# Reading a minibinder's interface with an IS982 transposase

The binder covers a largely hydrophobic surface of an IS982 family transposase from Flavobacterium, where an exposed strand edge lies beside a helix rich in leucine, isoleucine and phenylalanine. All structures and outcomes here are predictions, and none has been checked by experiment.

Target sequence: MQYIIDSFPVAVCNNMRISNCKILKEEKWRGYTASMRNYFYGVKVQLLTTKNGIPIAFHFTLGKTADAKALGKMIDKLPVEASIYGDRAYTDYSLEDAVYERRCISLKIQRKSNAKRMDTLEQKNEKLKMRKKVETTISDIKKLFPRTIHAVTLNGFLIKLTLFVFWTPIK

Starting binder, with 63 residues and three helices: NEDEEEDEEKRKKLFKILKKIRKKLNKGTRVSEYSIESTIEFLFEVRSNEELDEFIEELEKYV

This is the structural model for those sequences.
Amino acid sequence: MQYIIDSFPVAVCNNMRISNCKILKEEKWRGYTASMRNYFYGVKVQLLTTKNGIPIAFHFTLGKTADAKALGKMIDKLPVEASIYGDRAYTDYSLEDAVYERRCISLKIQRKSNAKRMDTLEQKNEKLKMRKKVETTISDIKKLFPRTIHAVTLNGFLIKLTLFVFWTPIK
Amino acid sequence: NEDEEEDEEKRKKLFKILKKIRKKLNKGTRVSEYSIESTIEFLFEVRSNEELDEFIEELEKYV
Repeated sequence: MQYIIDSFPVAVCNNMRISNCKILKEEKWRGYTASMRNYFYGVKVQLLTTKNGIPIAFHFTLGKTADAKALGKMIDKLPVEASIYGDRAYTDYSLEDAVYERRCISLKIQRKSNAKRMDTLEQKNEKLKMRKKVETTISDIKKLFPRTIHAVTLNGFLIKLTLFVFWTPIK
Repeated sequence: NEDEEEDEEKRKKLFKILKKIRKKLNKGTRVSEYSIESTIEFLFEVRSNEELDEFIEELEKYV
């Protein structure tokens, strides 16, 4: 079975308003989105989909938590011999080796241009084709989530975040 | 022991509440039971026991 992992931020404030936001000041909430070259305070929603882009799981992490650590938490739910595709933010060579040896799970994470483990041309093309195949569907899923949640307390933020994921009153 | 029992009671309560909220979205729920479990683990990571009591009280209003 083939799966896709991706993540997106849900912020309490944008970078330009961080100095005025009092409820998520701690560094653990501070994240960075490389694709937008932007800092935020909040959480990341980790999204797991099938190869056809059907969502099967959501998982919250703190803004500061590296994407690769979320992947490690989700591996236990994947079947043996599964393949999981993700962008380079999910790189963890030790995890890659461990899950392949123990469960035949293939972490097919995109390599950076200066990566210690380089792909063959065939492997690169496979990863690109899979990512392009599901790109539009994942983008549509992300549009259902708010980019920012306004709240005056941390519990207020967490309530709204939880309701959005489990109940769609925001739509 | 006592702390573990209190945490277990809160986890069970949160799981029931989140399952009820999920069921309100009809058959087309967006999340699996794994996602419910992982949300509970996240809440315990970022909230104290007292803060979780307040969270649970507020969340129950949406059941």

The binder's second helix follows the target strand around F58 and F60, while its first and third meet the target helix running from L154 to W167. Each mutant is compared with the baseline, the best design so far. Swapped residues always belong to the binder.

## L59->R + Y62->S

Can the third helix turn more polar? L59 and Y62 both rest on the target's I159, and Y62 also reaches L163.

Result: The calculation strongly disfavors this mutant and finds no reliable pose. Charged arginine and small serine are probably poor cover for these greasy target side chains.

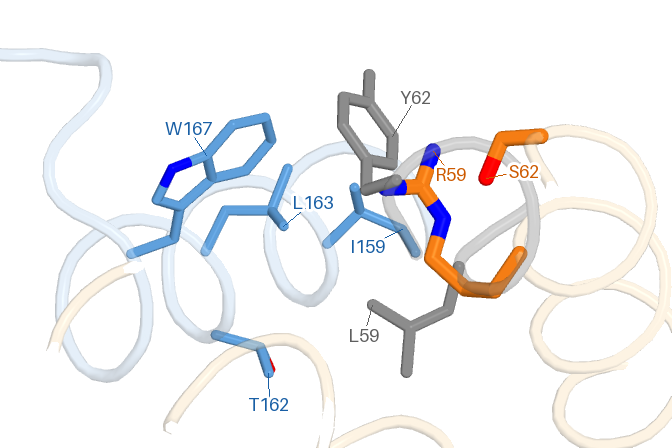
L59->R + Y62->S overlaid on the baseline pose near target I159, T162, L163 and W167, with old side chains gray, new ones orange and target residues blue. In every panel, a dashed line is a polar contact in that particular model; some don't hold up in repeat predictions, and the text doesn't count them.

## R30->Y + S35->T

What do a loop aromatic and an extra methyl group do? R30 grazes the target's T168 and K171, while S35 hydrogen-bonds to the backbone of target F58.

Result: This pair is favored and becomes the baseline. T35 keeps the hydrogen bond and adds packing against F58, while Y30 only brushes target I170. Binder Y34 loses its bond to the backbone of target K73. Threonine's combination of hydroxyl and methyl may suit the strand edge, though either swap could be responsible.

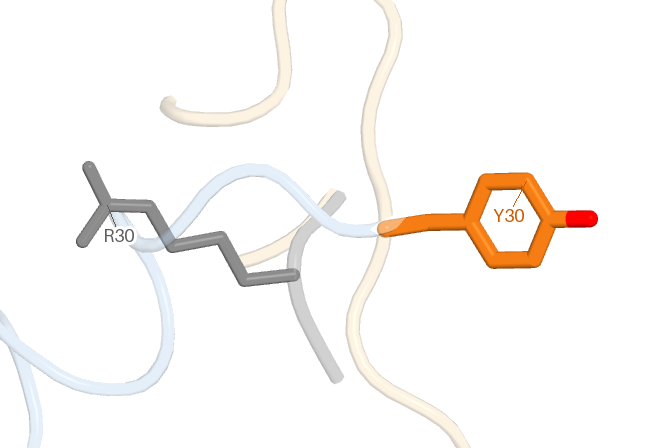
R30->Y with the old binder overlaid on the new pose and no target residue near enough to draw.

## F42->V + E45->D

Can two residues in the second helix be shortened? F42 nestles among the target's W29, V43, F60, T61 and L62, and E45 forms a salt bridge with target K73.

Result: The mutant is heavily disfavored, with no dependable binding mode. Valine likely leaves much of the pocket empty, and aspartate may fall short of the lysine.

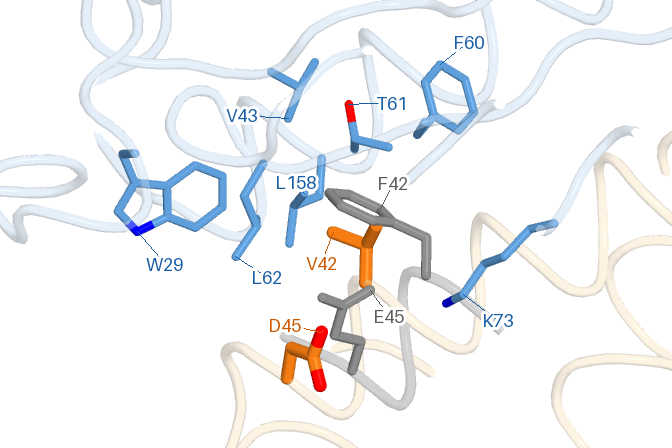
F42->V + E45->D with target W29, V43, F60, T61, L62 and K73.

## L25->V + F55->W

What if one hydrophobic residue shrinks while another grows? L25 touches the target's F166 and W167, and F55 lies across target N155, L158 and I159.

Result: The calculation disfavors this by a wide margin. V25 loses F166 and W55 loses L158, while binder R47 and Y62 also shed packing. New contacts appear at binder Y30 and E54, but valine may be too short and tryptophan awkwardly shaped for the target helix.

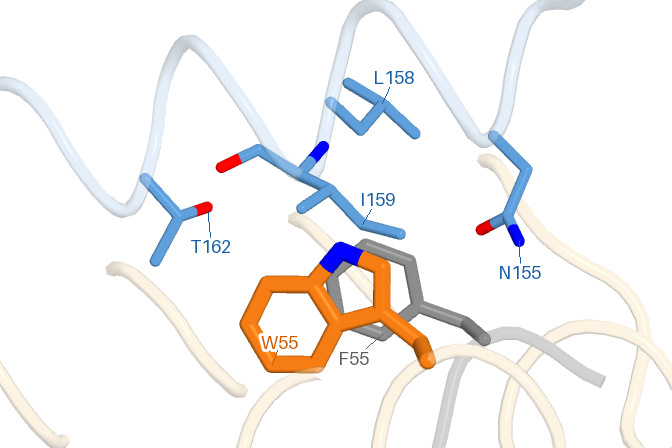
F55->W beside target N155, L158, I159 and T162.

## Y34->R + L59->F

How does removing a ring from one helix and adding one to another fare? Y34 contacts the target's A57, M74 and K77, and L59 touches target I159.

Result: The pair is disfavored. F59 extends its reach to target T162 and L163, but R34 loses M74. Placing a positive charge beside K77 may cost more than the added packing returns.

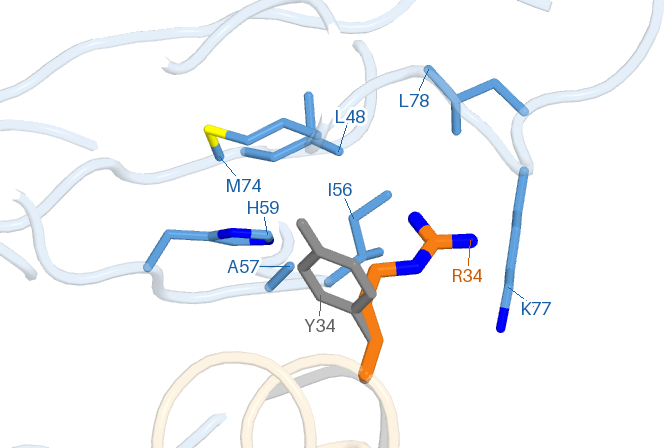
Y34->R among target A57, H59, M74 and K77.

## E37->R + F42->L

What follows from a charge reversal and a leucine in the pocket? E37 makes a salt bridge with the target's K77, and F42 sits in the cluster around target F60.

Result: The calculation comes down hard against it. R37 finds no lasting partner, and L42 retains only target L62. Along the strand, binder S32 loses its backbone bond and S38 changes partners. Charge repulsion and an underfilled pocket are both plausible causes.

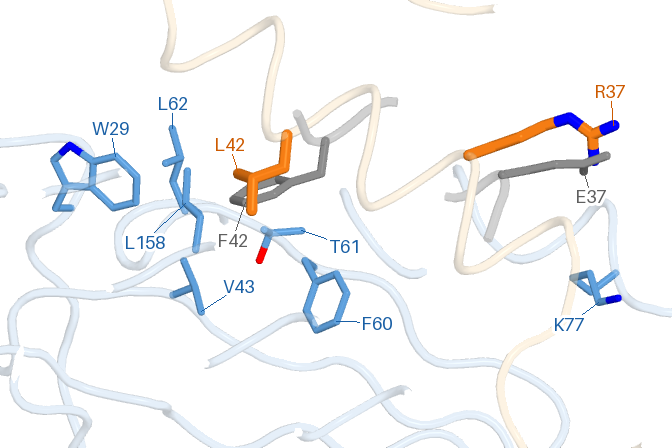
F42->L + E37->R with target W29, V43, F60, L62 and K77.

## T29->D + E54->D

Does aspartate suit the margins of the interface? T29 leans on the target's I170, and E54 just skims target N155.

Result: The calculation is essentially indifferent, and the baseline stays. D29 lets go of I170 and D54 still skims N155, suggesting that neither original contact contributes much.

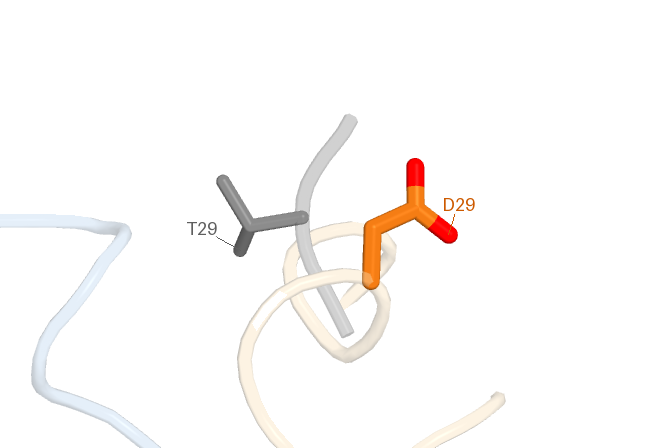
T29->D with the old binder overlaid on the new pose and no target residue within drawing range.

## R22->P + S32->Y

What do a proline in the first helix and a tyrosine in the loop do? R22 lies against the target's F166, while S32 hydrogen-bonds to the backbone of target I56.

Result: This mutant is sharply disfavored and cannot be placed with confidence. Proline lacks the backbone NH that a helix relies on, and tyrosine is probably too long to reproduce serine's close hydrogen bond.

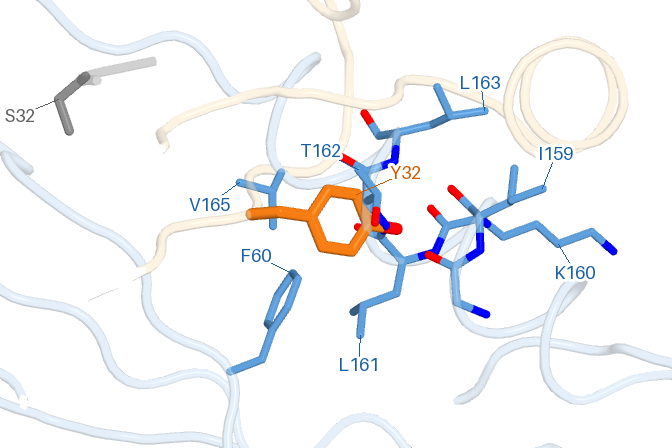
S32->Y overlaid on the baseline pose, with target F60, L158, I159, T162, L163 and V165.

## F42->M + E58->I

Can a flexible side chain stand in for a ring while the third helix gets greasier? F42 occupies the pocket by the target's W29 and F60, and E58 rests on target I159.

Result: It is strongly disfavored, and no convincing pose emerges. Methionine may lack the broad, flat face that the pocket needs, although isoleucine's share in the outcome is unknown.

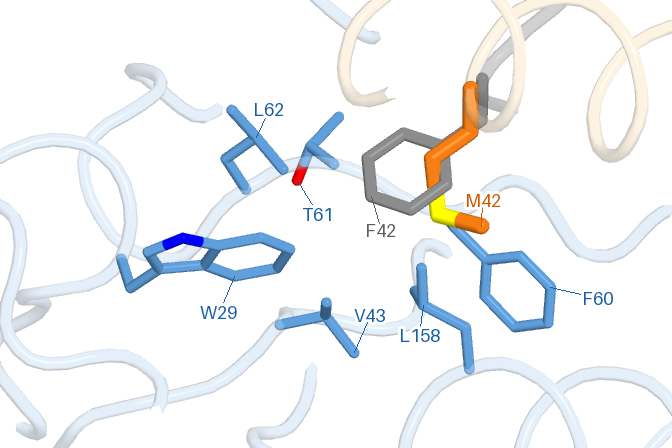
F42->M surrounded by target W29, V43, F60, T61 and L62.

## T29->S + Y30->R

What happens when the loop takes a serine and regains its arginine? T29 packs against the target's I170, which Y30 touches only lightly.

Result: The calculation has no real preference, so the baseline is kept. S29 loses I170, but R30 lies along target K171 and bonds to its backbone. Binder N26 gains a bond to the backbone of target T168, while binder V31 leaves target V165. The loop seems able to trade one set of contacts for another.

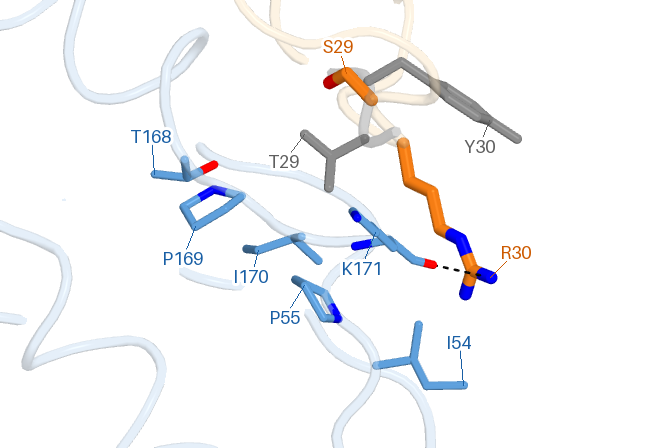
T29->S + Y30->R near target I54, P55, T168, I170 and K171.

## F42->Y + V46->A

How does the pocket take an added hydroxyl and a smaller neighbor? F42 reaches in toward the target's V43 and F60, and both it and V46 touch target W29 and L62.

Result: The pair is heavily disfavored, with no trustworthy pose. Tyrosine may bury a hydroxyl without a partner, while alanine would leave the pocket's rim less covered.

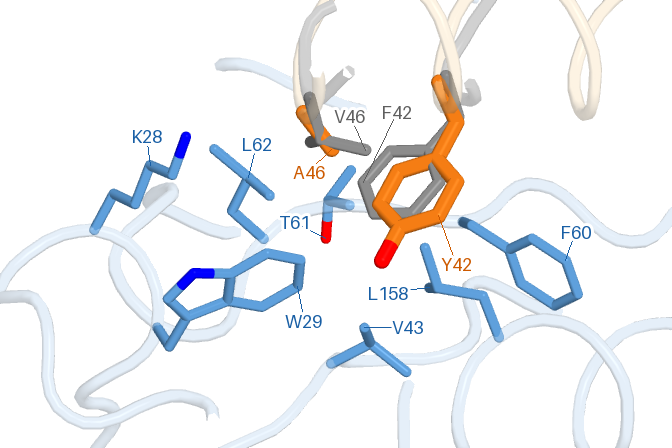
F42->Y + V46->A with target W29, V43, F60, T61 and L62.

## L18->I + F55->E

Can the outer helices accept a branched isomer and an acid? L18 meets the target's F166, and F55 covers target N155, L158 and I159.

Result: The calculation disfavors this severely and settles on no clear pose. A charge pressed against leucine and isoleucine is the likelier culprit, though I18 could also disturb packing.

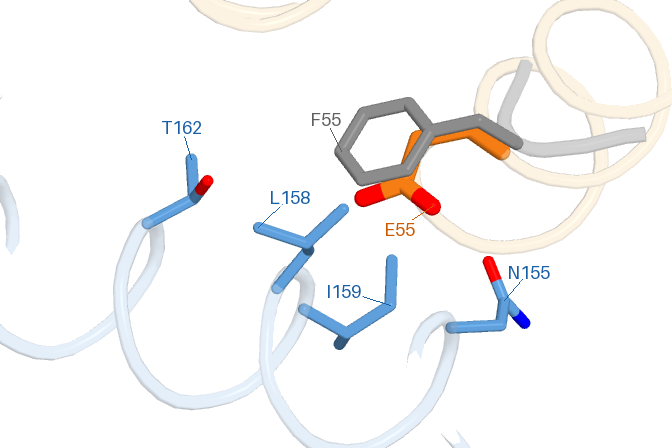
F55->E facing target N155, L158, I159 and T162.

## L25->Y + T39->I

What does more bulk do near the target's aromatic residues? L25 contacts the target's F166 and W167, and T39 sits on target F60.

Result: The calculation favors this mutant, making it the new baseline. Y25 keeps both aromatic partners, and I39 spans target F60 and T162. Binder N26 now packs on F166 and bonds to its backbone. Isoleucine plausibly fills the space between strand and helix, while tyrosine offers a broader face, but their contributions cannot be separated.

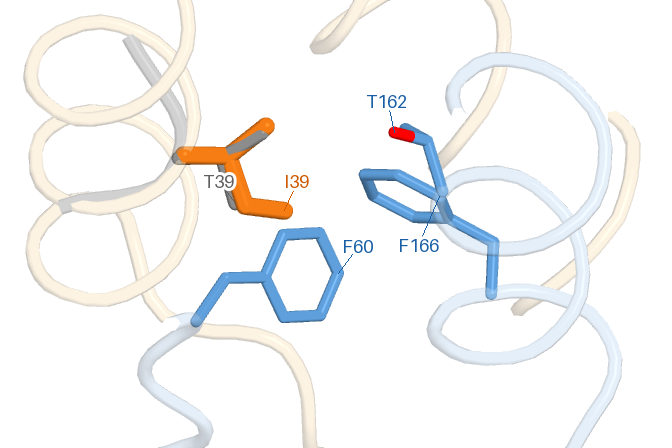
T39->I alongside target F60, T162 and F166.

## K24->R + Y34->M

Does position 34 need a ring? In this baseline, Y34 touches the target's A57, H59 and K77 and hydrogen-bonds to H59. K24 has no regular target partner.

Result: The mutant is neither favored nor disfavored, and is set aside. R24 stays out of contact. M34 keeps A57 and K77 but loses H59, and binder S38 drops its bond to the backbone of target F58. An uncharged, greasy side chain appears to be enough here.

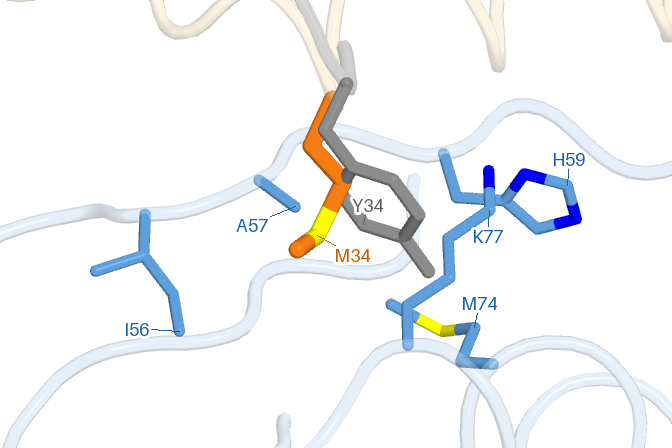
Y34->M next to target A57, H59, M74 and K77.

## Y34->R + R47->G

What if one arginine is added and another removed? Y34 lies by the target's A57, H59 and K77, while R47 packs along target L154 and L158 and hydrogen-bonds to N155.

Result: The calculation disfavors the exchange. R34 loses H59, G47 makes no steady contact, and binder I21, Y25 and N26 each lose some packing. Binder F42 does pick up target L158. Both mutants with R34 fare worse, consistent with repulsion from K77, but losing R47 could matter as much.

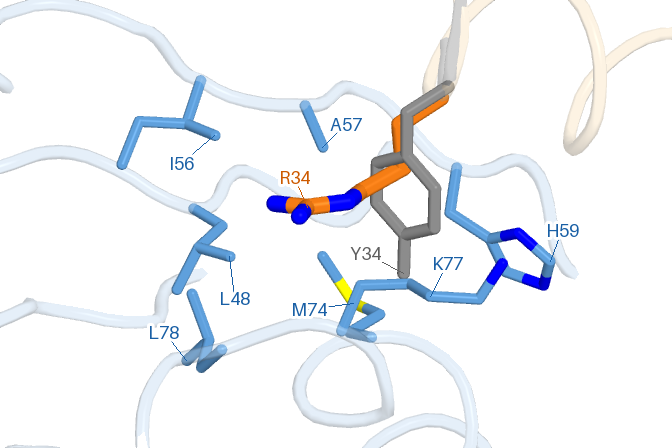
Y34->R shown with target A57, H59, M74 and K77.

## V46->W + F55->Y

Is there room for larger side chains at this end? V46 touches the target's W29 and L62, and F55 rests on target N155, L158 and I159.

Result: This mutant is disfavored by a large margin. Y55 keeps those partners and adds a hydrogen bond to target T162, while W46 exchanges W29 for target K28. Binder L43 and R47 lose target L158 as binder F42 gains it. The extra bulk may shift the fit, though the contacts do not fully explain so large a drop.

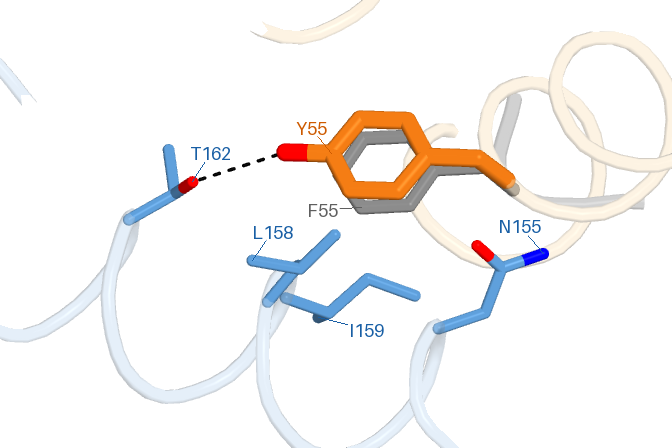
F55->Y against target N155, L158, I159 and T162.

## S32->T + S38->G

How much do the serines along the strand matter? S32 bonds to the backbone of the target's I56, while S38 bonds to that of target F58 and touches H59.

Result: The calculation rates this about level with the baseline, which stays. T32 keeps its bond and adds packing on I56, while G38 only grazes H59. Binder Y34 and E37 gain contacts, and N26 and Y30 lose some, so gains and losses may cancel.

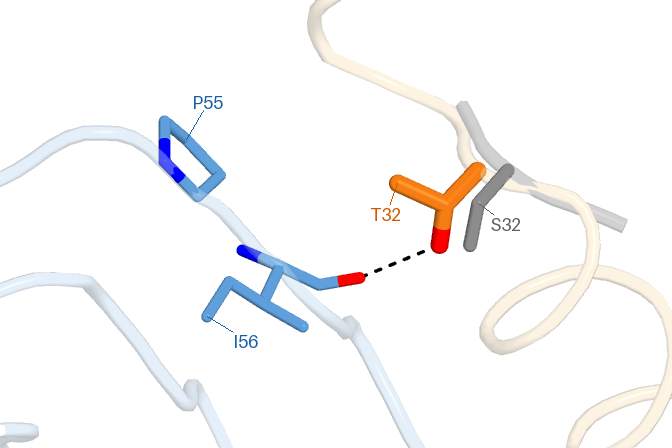
S32->T beside target P55 and I56.

## What this target wants

The best design carries R30->Y + S35->T + L25->Y + T39->I. The calculation strongly favors it over the start and predicts its interface with confidence.

Final sequence: NEDEEEDEEKRKKLFKILKKIRKKYNKGTYVSEYTIESIIEFLFEVRSNEELDEFIEELEKYV

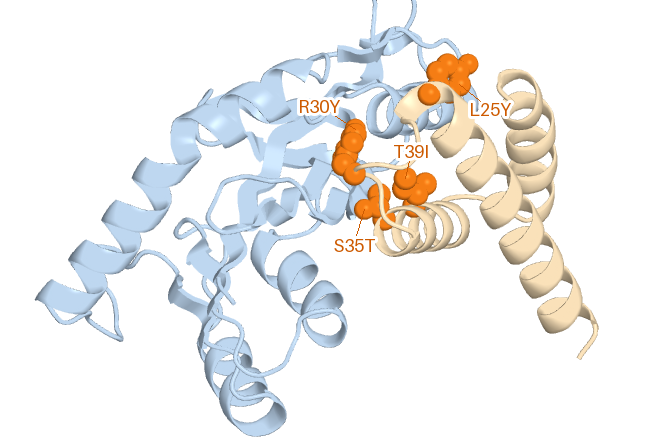
The final complex, with the target pale blue, the binder pale orange and side chains changed from the start as orange spheres.

Since all swaps came in pairs, advice on individual positions is inference. The predictions favor phenylalanine at binder position 42, in the pocket by target W29 and F60, and at 55, over target L158 and I159. Every mutant replacing either is strongly disfavored, even with tyrosine.

Around those anchors, the predictions favor hydrophobic cover: I39 between target F60 and T162, Y25 and L18 on target F166, a modest V46 at the pocket's rim, and L59 and Y62 in the third helix. R47 adds packing and a hydrogen bond to target N155. Small hydroxyl side chains at binder positions 32 and 35 suit the exposed strand backbone, and tyrosine or methionine serves at 34. Positions 24, 29, 30, 38 and 54 appear more forgiving.

The predictions argue against arginine near target K77, charged replacements for the hydrophobic residues over target I159, proline within the first helix, and extra bulk at binder positions 46 and 55.